Engineer: The target is the bacterial ATP synthase epsilon chain: MADTFTLRVCTPKGIFLEQEVSEVTIPSELGEIGILPGHTSYTGLLGVGVLQYVEATGKSAKRLVVAGGFISHQNNSLLILTDVADSSETVDRDGYAGERKELQKYIETERTDTLDWQRAKASLQRVEAIDELISN
The starting design is an 83-residue minibinder: REELKELVEELLEEMRKAFEELRESGNFTKEELEELARQFIRRFADLFLERLDDDEDIEEAWDLFKDALAKEVREAQEKLRAQ

Predicted complex (target, then binder):
């Protein structure tokens, strides 16, 4: 019986991460979803937030920020397609702090029914997830 | 060899037809929707990973696929709720 499965996270720049894992928790658009070894096939839309995983050889959760895309699991192989993937080791901490402040101001002062506002809201969600990643 | 963008555009045409057929069935299930989406996600990933070091097409092909599949999935989800 399998006690691990493969996690592969891809961005437009290529494979961000590929590892054997024992557990993954994924922020889908419909809520958080946990995948364990032997999990049945699943497909969904990836939300914006923190993806957590436990390496096959480790005990503690590791974390990535992901920002929209797709979730595809089958045959003990989990594929995450995401526009953005960041870990605490890859994130530009100074850049995100400035971006967060500007986005918060824009969202609070502009019309909520435009595509630009919707894009800014999504960007803020991503930046807030990064804040959570690096503050913990 | 064909460029990634051309291969993705061919995949998108197949995808549009497959999702149209699904929606026109009038009684498809959530499981059928998910299986169809999973098939195209996996096919795109195969094409994409095979061509990773290609030039300026990569980000455009990614955006084209992502936008098209998200649209098809959301339209099918709306139709499923109406059934």
Where do they meet?

Analyst: Binder helices 2 and 3 cover target strands carrying C10, T43, L45, F70, L79 and L81, plus loops carrying P12, G14, E29 and D83. All structures and outcomes here are computed, with no binding measured. Each candidate edits the template, the best binder so far.

Engineer: Binder W62 packs against target C10, T11, P12, L81 and T82 and hydrogen-bonds to D83. Would you keep W62R or drop it?

Analyst: Drop it; predicted binding suffers. The candidate has no reliable placement, probably because arginine cannot replace the broad aromatic surface.

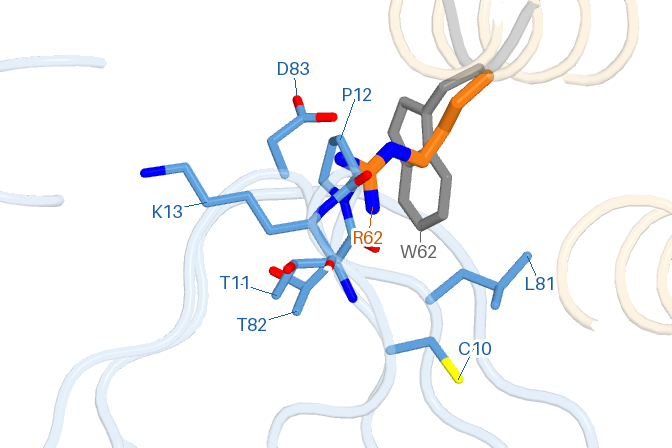
W62R overlaid on the template's pose near target P12, L81 and D83, with the old side chain gray, the new orange and target residues blue. Dashes in these pictures mark polar contacts in a single prediction; the discussion ignores those that don't recur across predictions.

Engineer: Binder A70 only grazes target F70. Does A70R leave binding intact?

Analyst: Yes, and predicted binding improves, so this becomes the template. R70 forms a salt bridge with target E29, and binder L49 reaches target C10. The added reach may help, though the cause is uncertain.

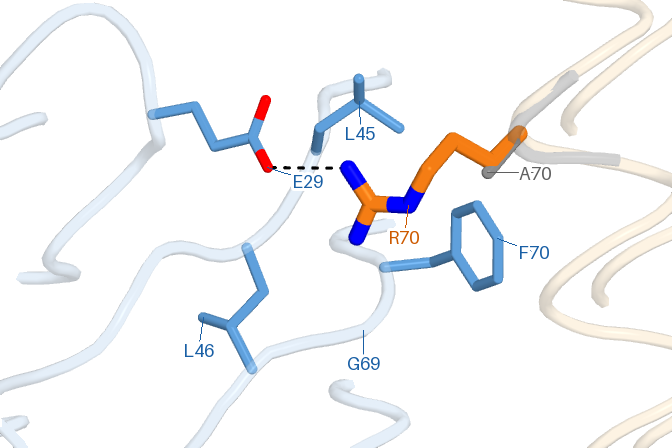
A70R with target E29, L45 and F70.

Engineer: Binder A45 hardly meets target L79. Does A45Y give better affinity than the template?

Analyst: Yes, better predicted affinity, and it is carried forward. Y45 packs against target C10 and L79, probably filling space alanine leaves empty, although binder R42 loses hydrogen bonds to the target backbone.

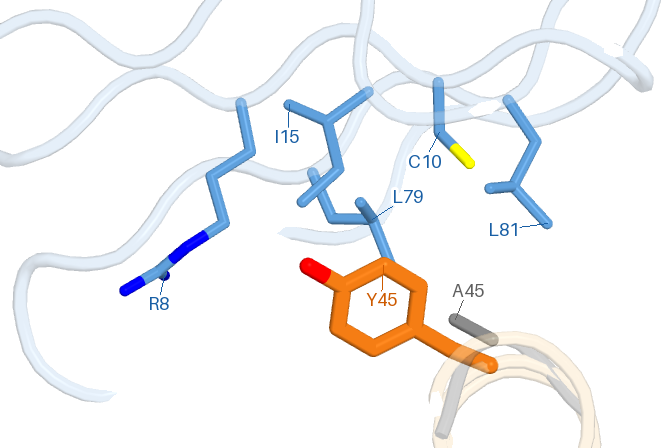
A45Y with target R8, C10 and L79.

Engineer: Binder F48 rests on target C10, P12 and G14. Does F48K make the binder stick better?

Analyst: No, modelled binding is much worse. Lysine retains C10 and P12 and hydrogen-bonds to the backbone of target T11 and P12, but leaves G14. That loop seems to prefer a flat ring to a charged chain.

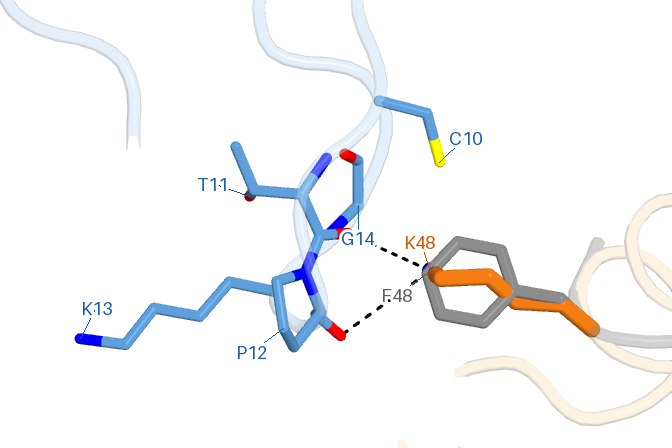
F48K with target C10, T11, P12 and G14.

Engineer: Binder E34 touches target T43, with a backbone hydrogen bond between them. Keep E34Y or drop it?

Analyst: Drop it; predicted binding suffers badly. Tyrosine still packs on T43, joined by binder R38, but the hydrogen bond is gone. That small change hardly explains such a large loss.

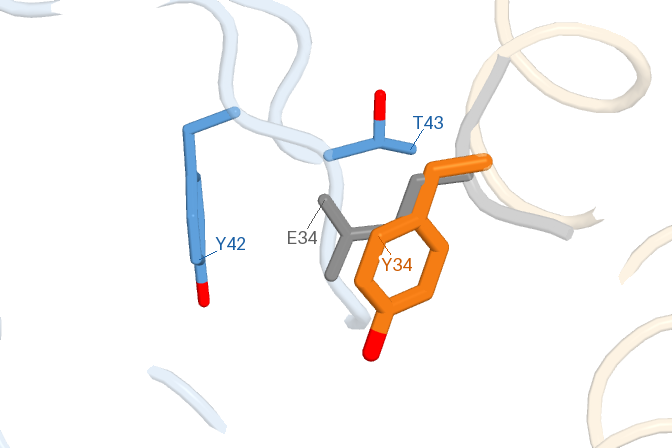
E34Y with target Y42 and T43.

Engineer: Binder W62 still holds the same target patch around P12 and L81. With R70 and Y45 present, does W62R leave binding intact?

Analyst: No, it severely impairs predicted binding, again with no trustworthy pose. The added residues apparently cannot compensate for the tryptophan.

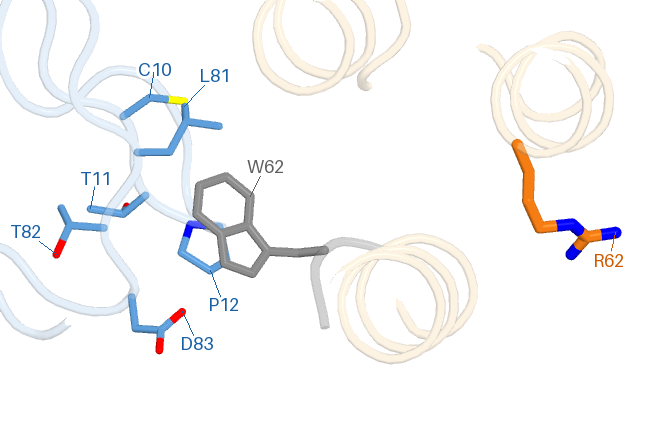
W62R overlaid on the template's pose near target C10, P12, L81 and D83.

Engineer: Back at binder F48, on target C10, P12 and G14, does F48D give better affinity?

Analyst: No, far poorer predicted affinity. Aspartate makes no lasting target contact. With both charges faring badly, the likely need is nonpolar surface against this loop.

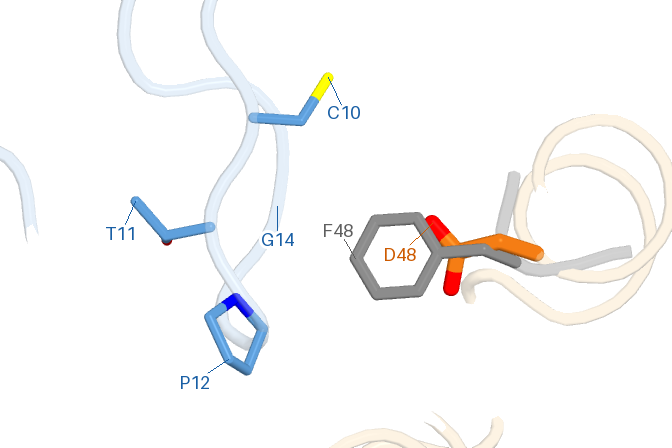
F48D with target C10, P12 and G14.

Engineer: Binder L69 packs against target F70. Does L69H strengthen binding?

Analyst: No, predicted binding is much weaker, and the pose is uncertain. Polar histidine may be a poor substitute for leucine against that phenyl ring.

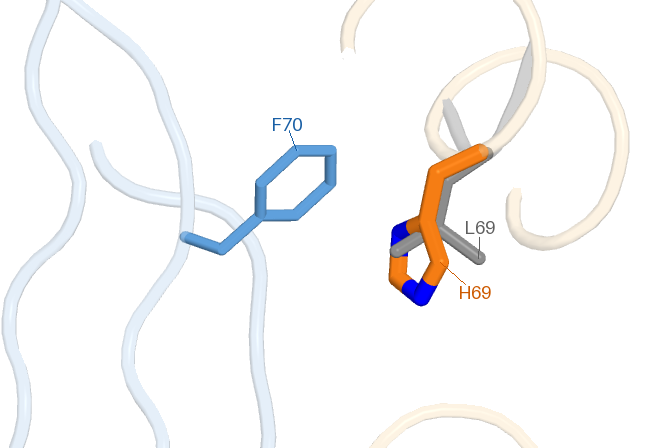
L69H overlaid on the template's pose beside target F70.

Engineer: Binder Y45 lies on target C10 and L79. Is Y45I one to keep or drop?

Analyst: Drop it; modelled binding falls sharply. Isoleucine contacts target L79 and L81 instead, and the pose shifts, with binder E34 and R38 losing contacts at target T43 and Q74. Since alanine also trails tyrosine, the ring's size and shape probably matter beyond hydrophobicity.

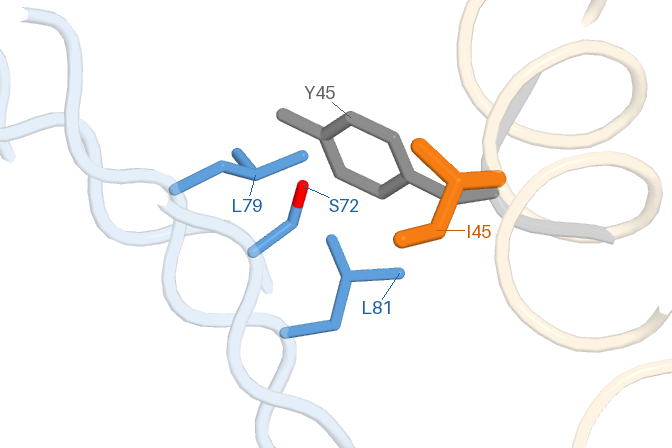
Y45I with target S72, L79 and L81, the old binder overlaid on the new pose.

Engineer: Returning to binder L69, on target F70, does L69W leave binding intact?

Analyst: No, it impairs predicted binding. Tryptophan touches target F70 and L45, but binder V73 leaves L45 and binder R74 loses its salt bridge with target E29. The bulk probably displaces neighboring contacts.

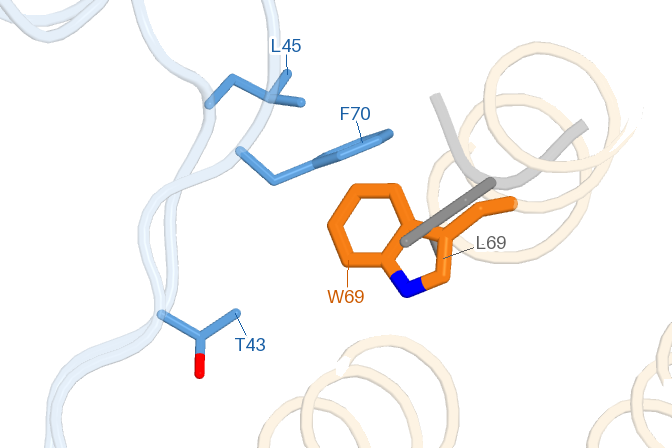
L69W with target T43, L45 and F70.

Engineer: Binder R38 hydrogen-bonds to target T43 and packs against Q74. Does R38D give better affinity?

Analyst: Yes, far better predicted affinity, making this the template. D38 touches target T43 and hydrogen-bonds to T43, S72 and Q74, while binder R42 gains contacts with target S72 and L79. A shorter hydrogen-bond acceptor seems to fit this polar patch better.

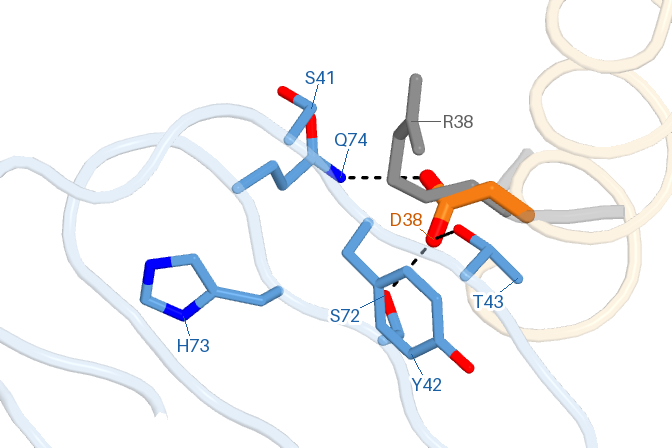
R38D with target T43, S72 and Q74.

Engineer: In this template, binder L69 still sits on target F70. Does L69R make the binder stick better?

Analyst: No, computed binding is much worse. Arginine keeps F70 and hydrogen-bonds to target T43, but binder D38 loses its bonds to target T43 and Q74, and binder V73 leaves target L45. Taken together, the replacements suggest this spot needs something compact and nonpolar.

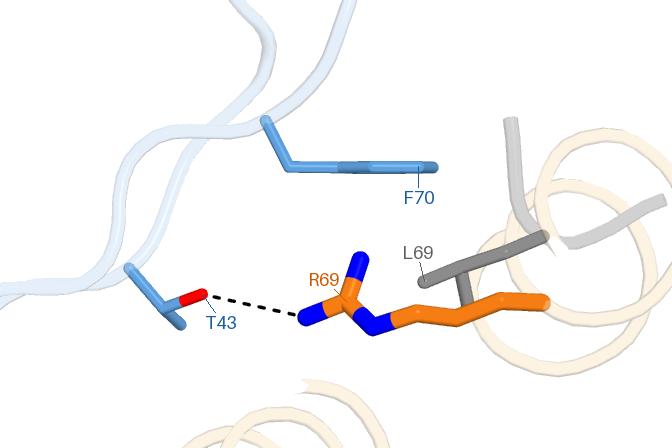
L69R with target T43 and F70.

Engineer: Binder D38 hydrogen-bonds to target T43, S72 and Q74. Would you keep D38Q?

Analyst: Either way; predicted binding barely shifts, so D38 stays. Glutamine bonds to target T43 and Q74 and to the backbone of Y42 and H73. Hydrogen bonding therefore seems to matter more than negative charge.

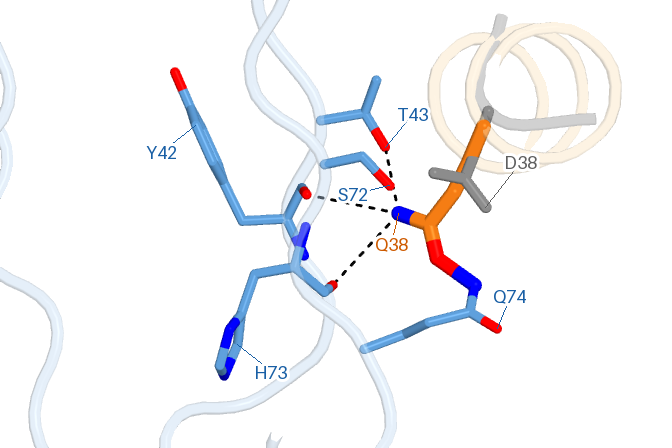
D38Q with target Y42, T43, H73 and Q74.

Engineer: Binder R70 now packs against target L45. Does R70S leave binding intact?

Analyst: Yes, predicted binding is essentially untouched, and the template keeps R70. Serine only brushes target L45 and F70, while binder R74 picks up L45 and may compensate. R70's earlier salt bridge is already absent from this template, so the arginine looks dispensable here.

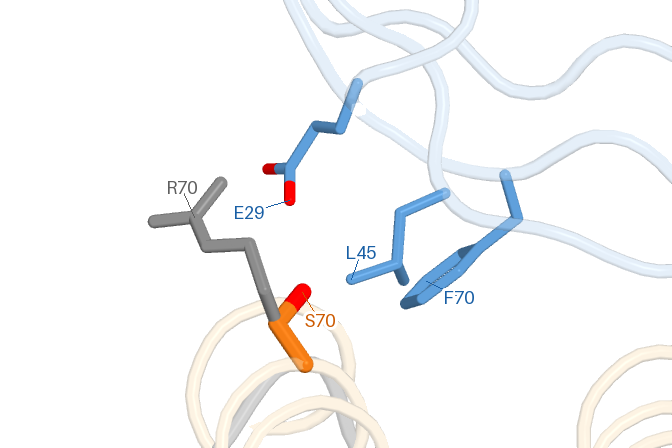
R70S with target E29, L45 and F70.

Engineer: Binder F48 currently covers target P12 and G14. Does F48W give better affinity?

Analyst: No, about equal predicted affinity, so F48 remains. Tryptophan lies on target C10, G14 and I15, suggesting either aromatic ring can serve. Binder L52 loses target G14, as with lysine and aspartate, so that loss alone is unlikely to explain their results.

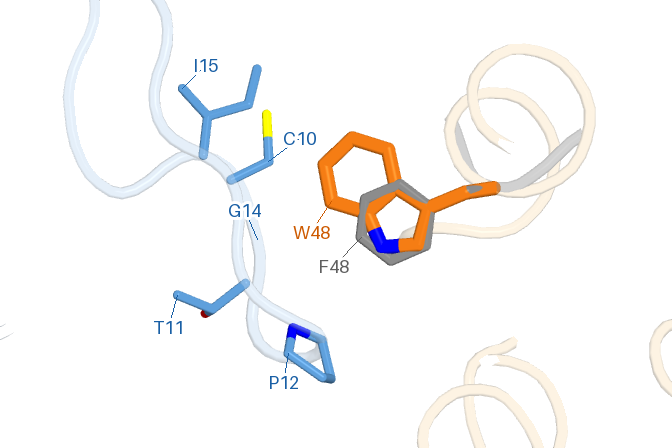
F48W with target C10, P12, G14 and I15.

Engineer: Binder R42 hydrogen-bonds to target S72, including its backbone, and packs against L79. Does R42L tighten binding?

Analyst: No, modelled binding stays roughly where it was, and the template is unchanged. Leucine just skims target S72, Q74 and L79, while binder F48 gains target C10. R42's hydrogen bonds apparently contribute little overall.

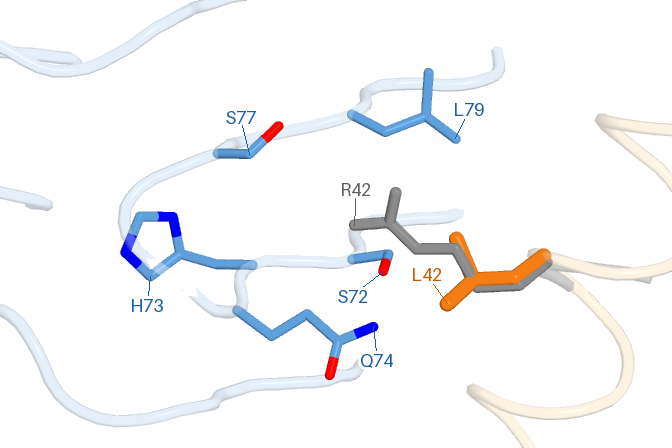
R42L with target S72, Q74 and L79.

Engineer: Which design comes out best?

Analyst: R38D/A45Y/A70R, with a confidently modelled interface and far better predicted binding than the start: REELKELVEELLEEMRKAFEELRESGNFTKEELEELADQFIRRFYDLFLERLDDDEDIEEAWDLFKDALRKEVREAQEKLRAQ

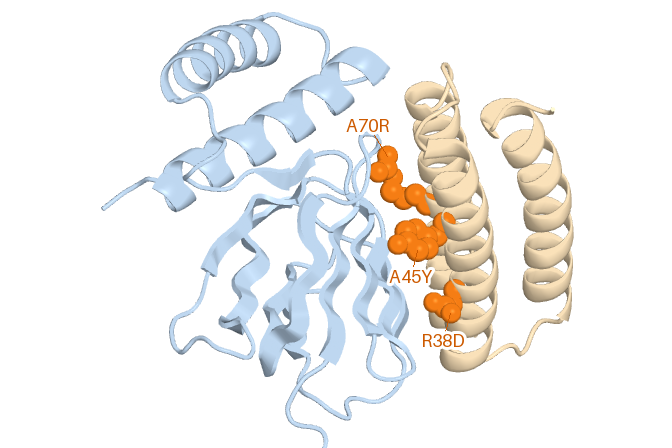
The final complex, with the target pale blue, the binder pale orange and side chains that differ from the start as orange spheres.

Engineer: What does this target want from a binder?

Analyst: The predictions favor an aromatic and hydrophobic center. That means binder W62 against target P12, L81 and D83, Y45 over target C10 and L79, phenylalanine or tryptophan at binder position 48 on the target's G14 loop, and compact L69 against target F70.

Beside that center, they favor aspartate or glutamine at binder position 38, hydrogen-bonding around target T43 and Q74, with binder E34 retained. Binder positions 42 and 70 look more forgiving, accepting leucine and serine respectively.

They disfavor charge at binder position 48, arginine at 38 or 62, alanine or isoleucine at 45, tyrosine at 34, and polar or bulky residues at 69, even when the replacement makes new contacts of its own.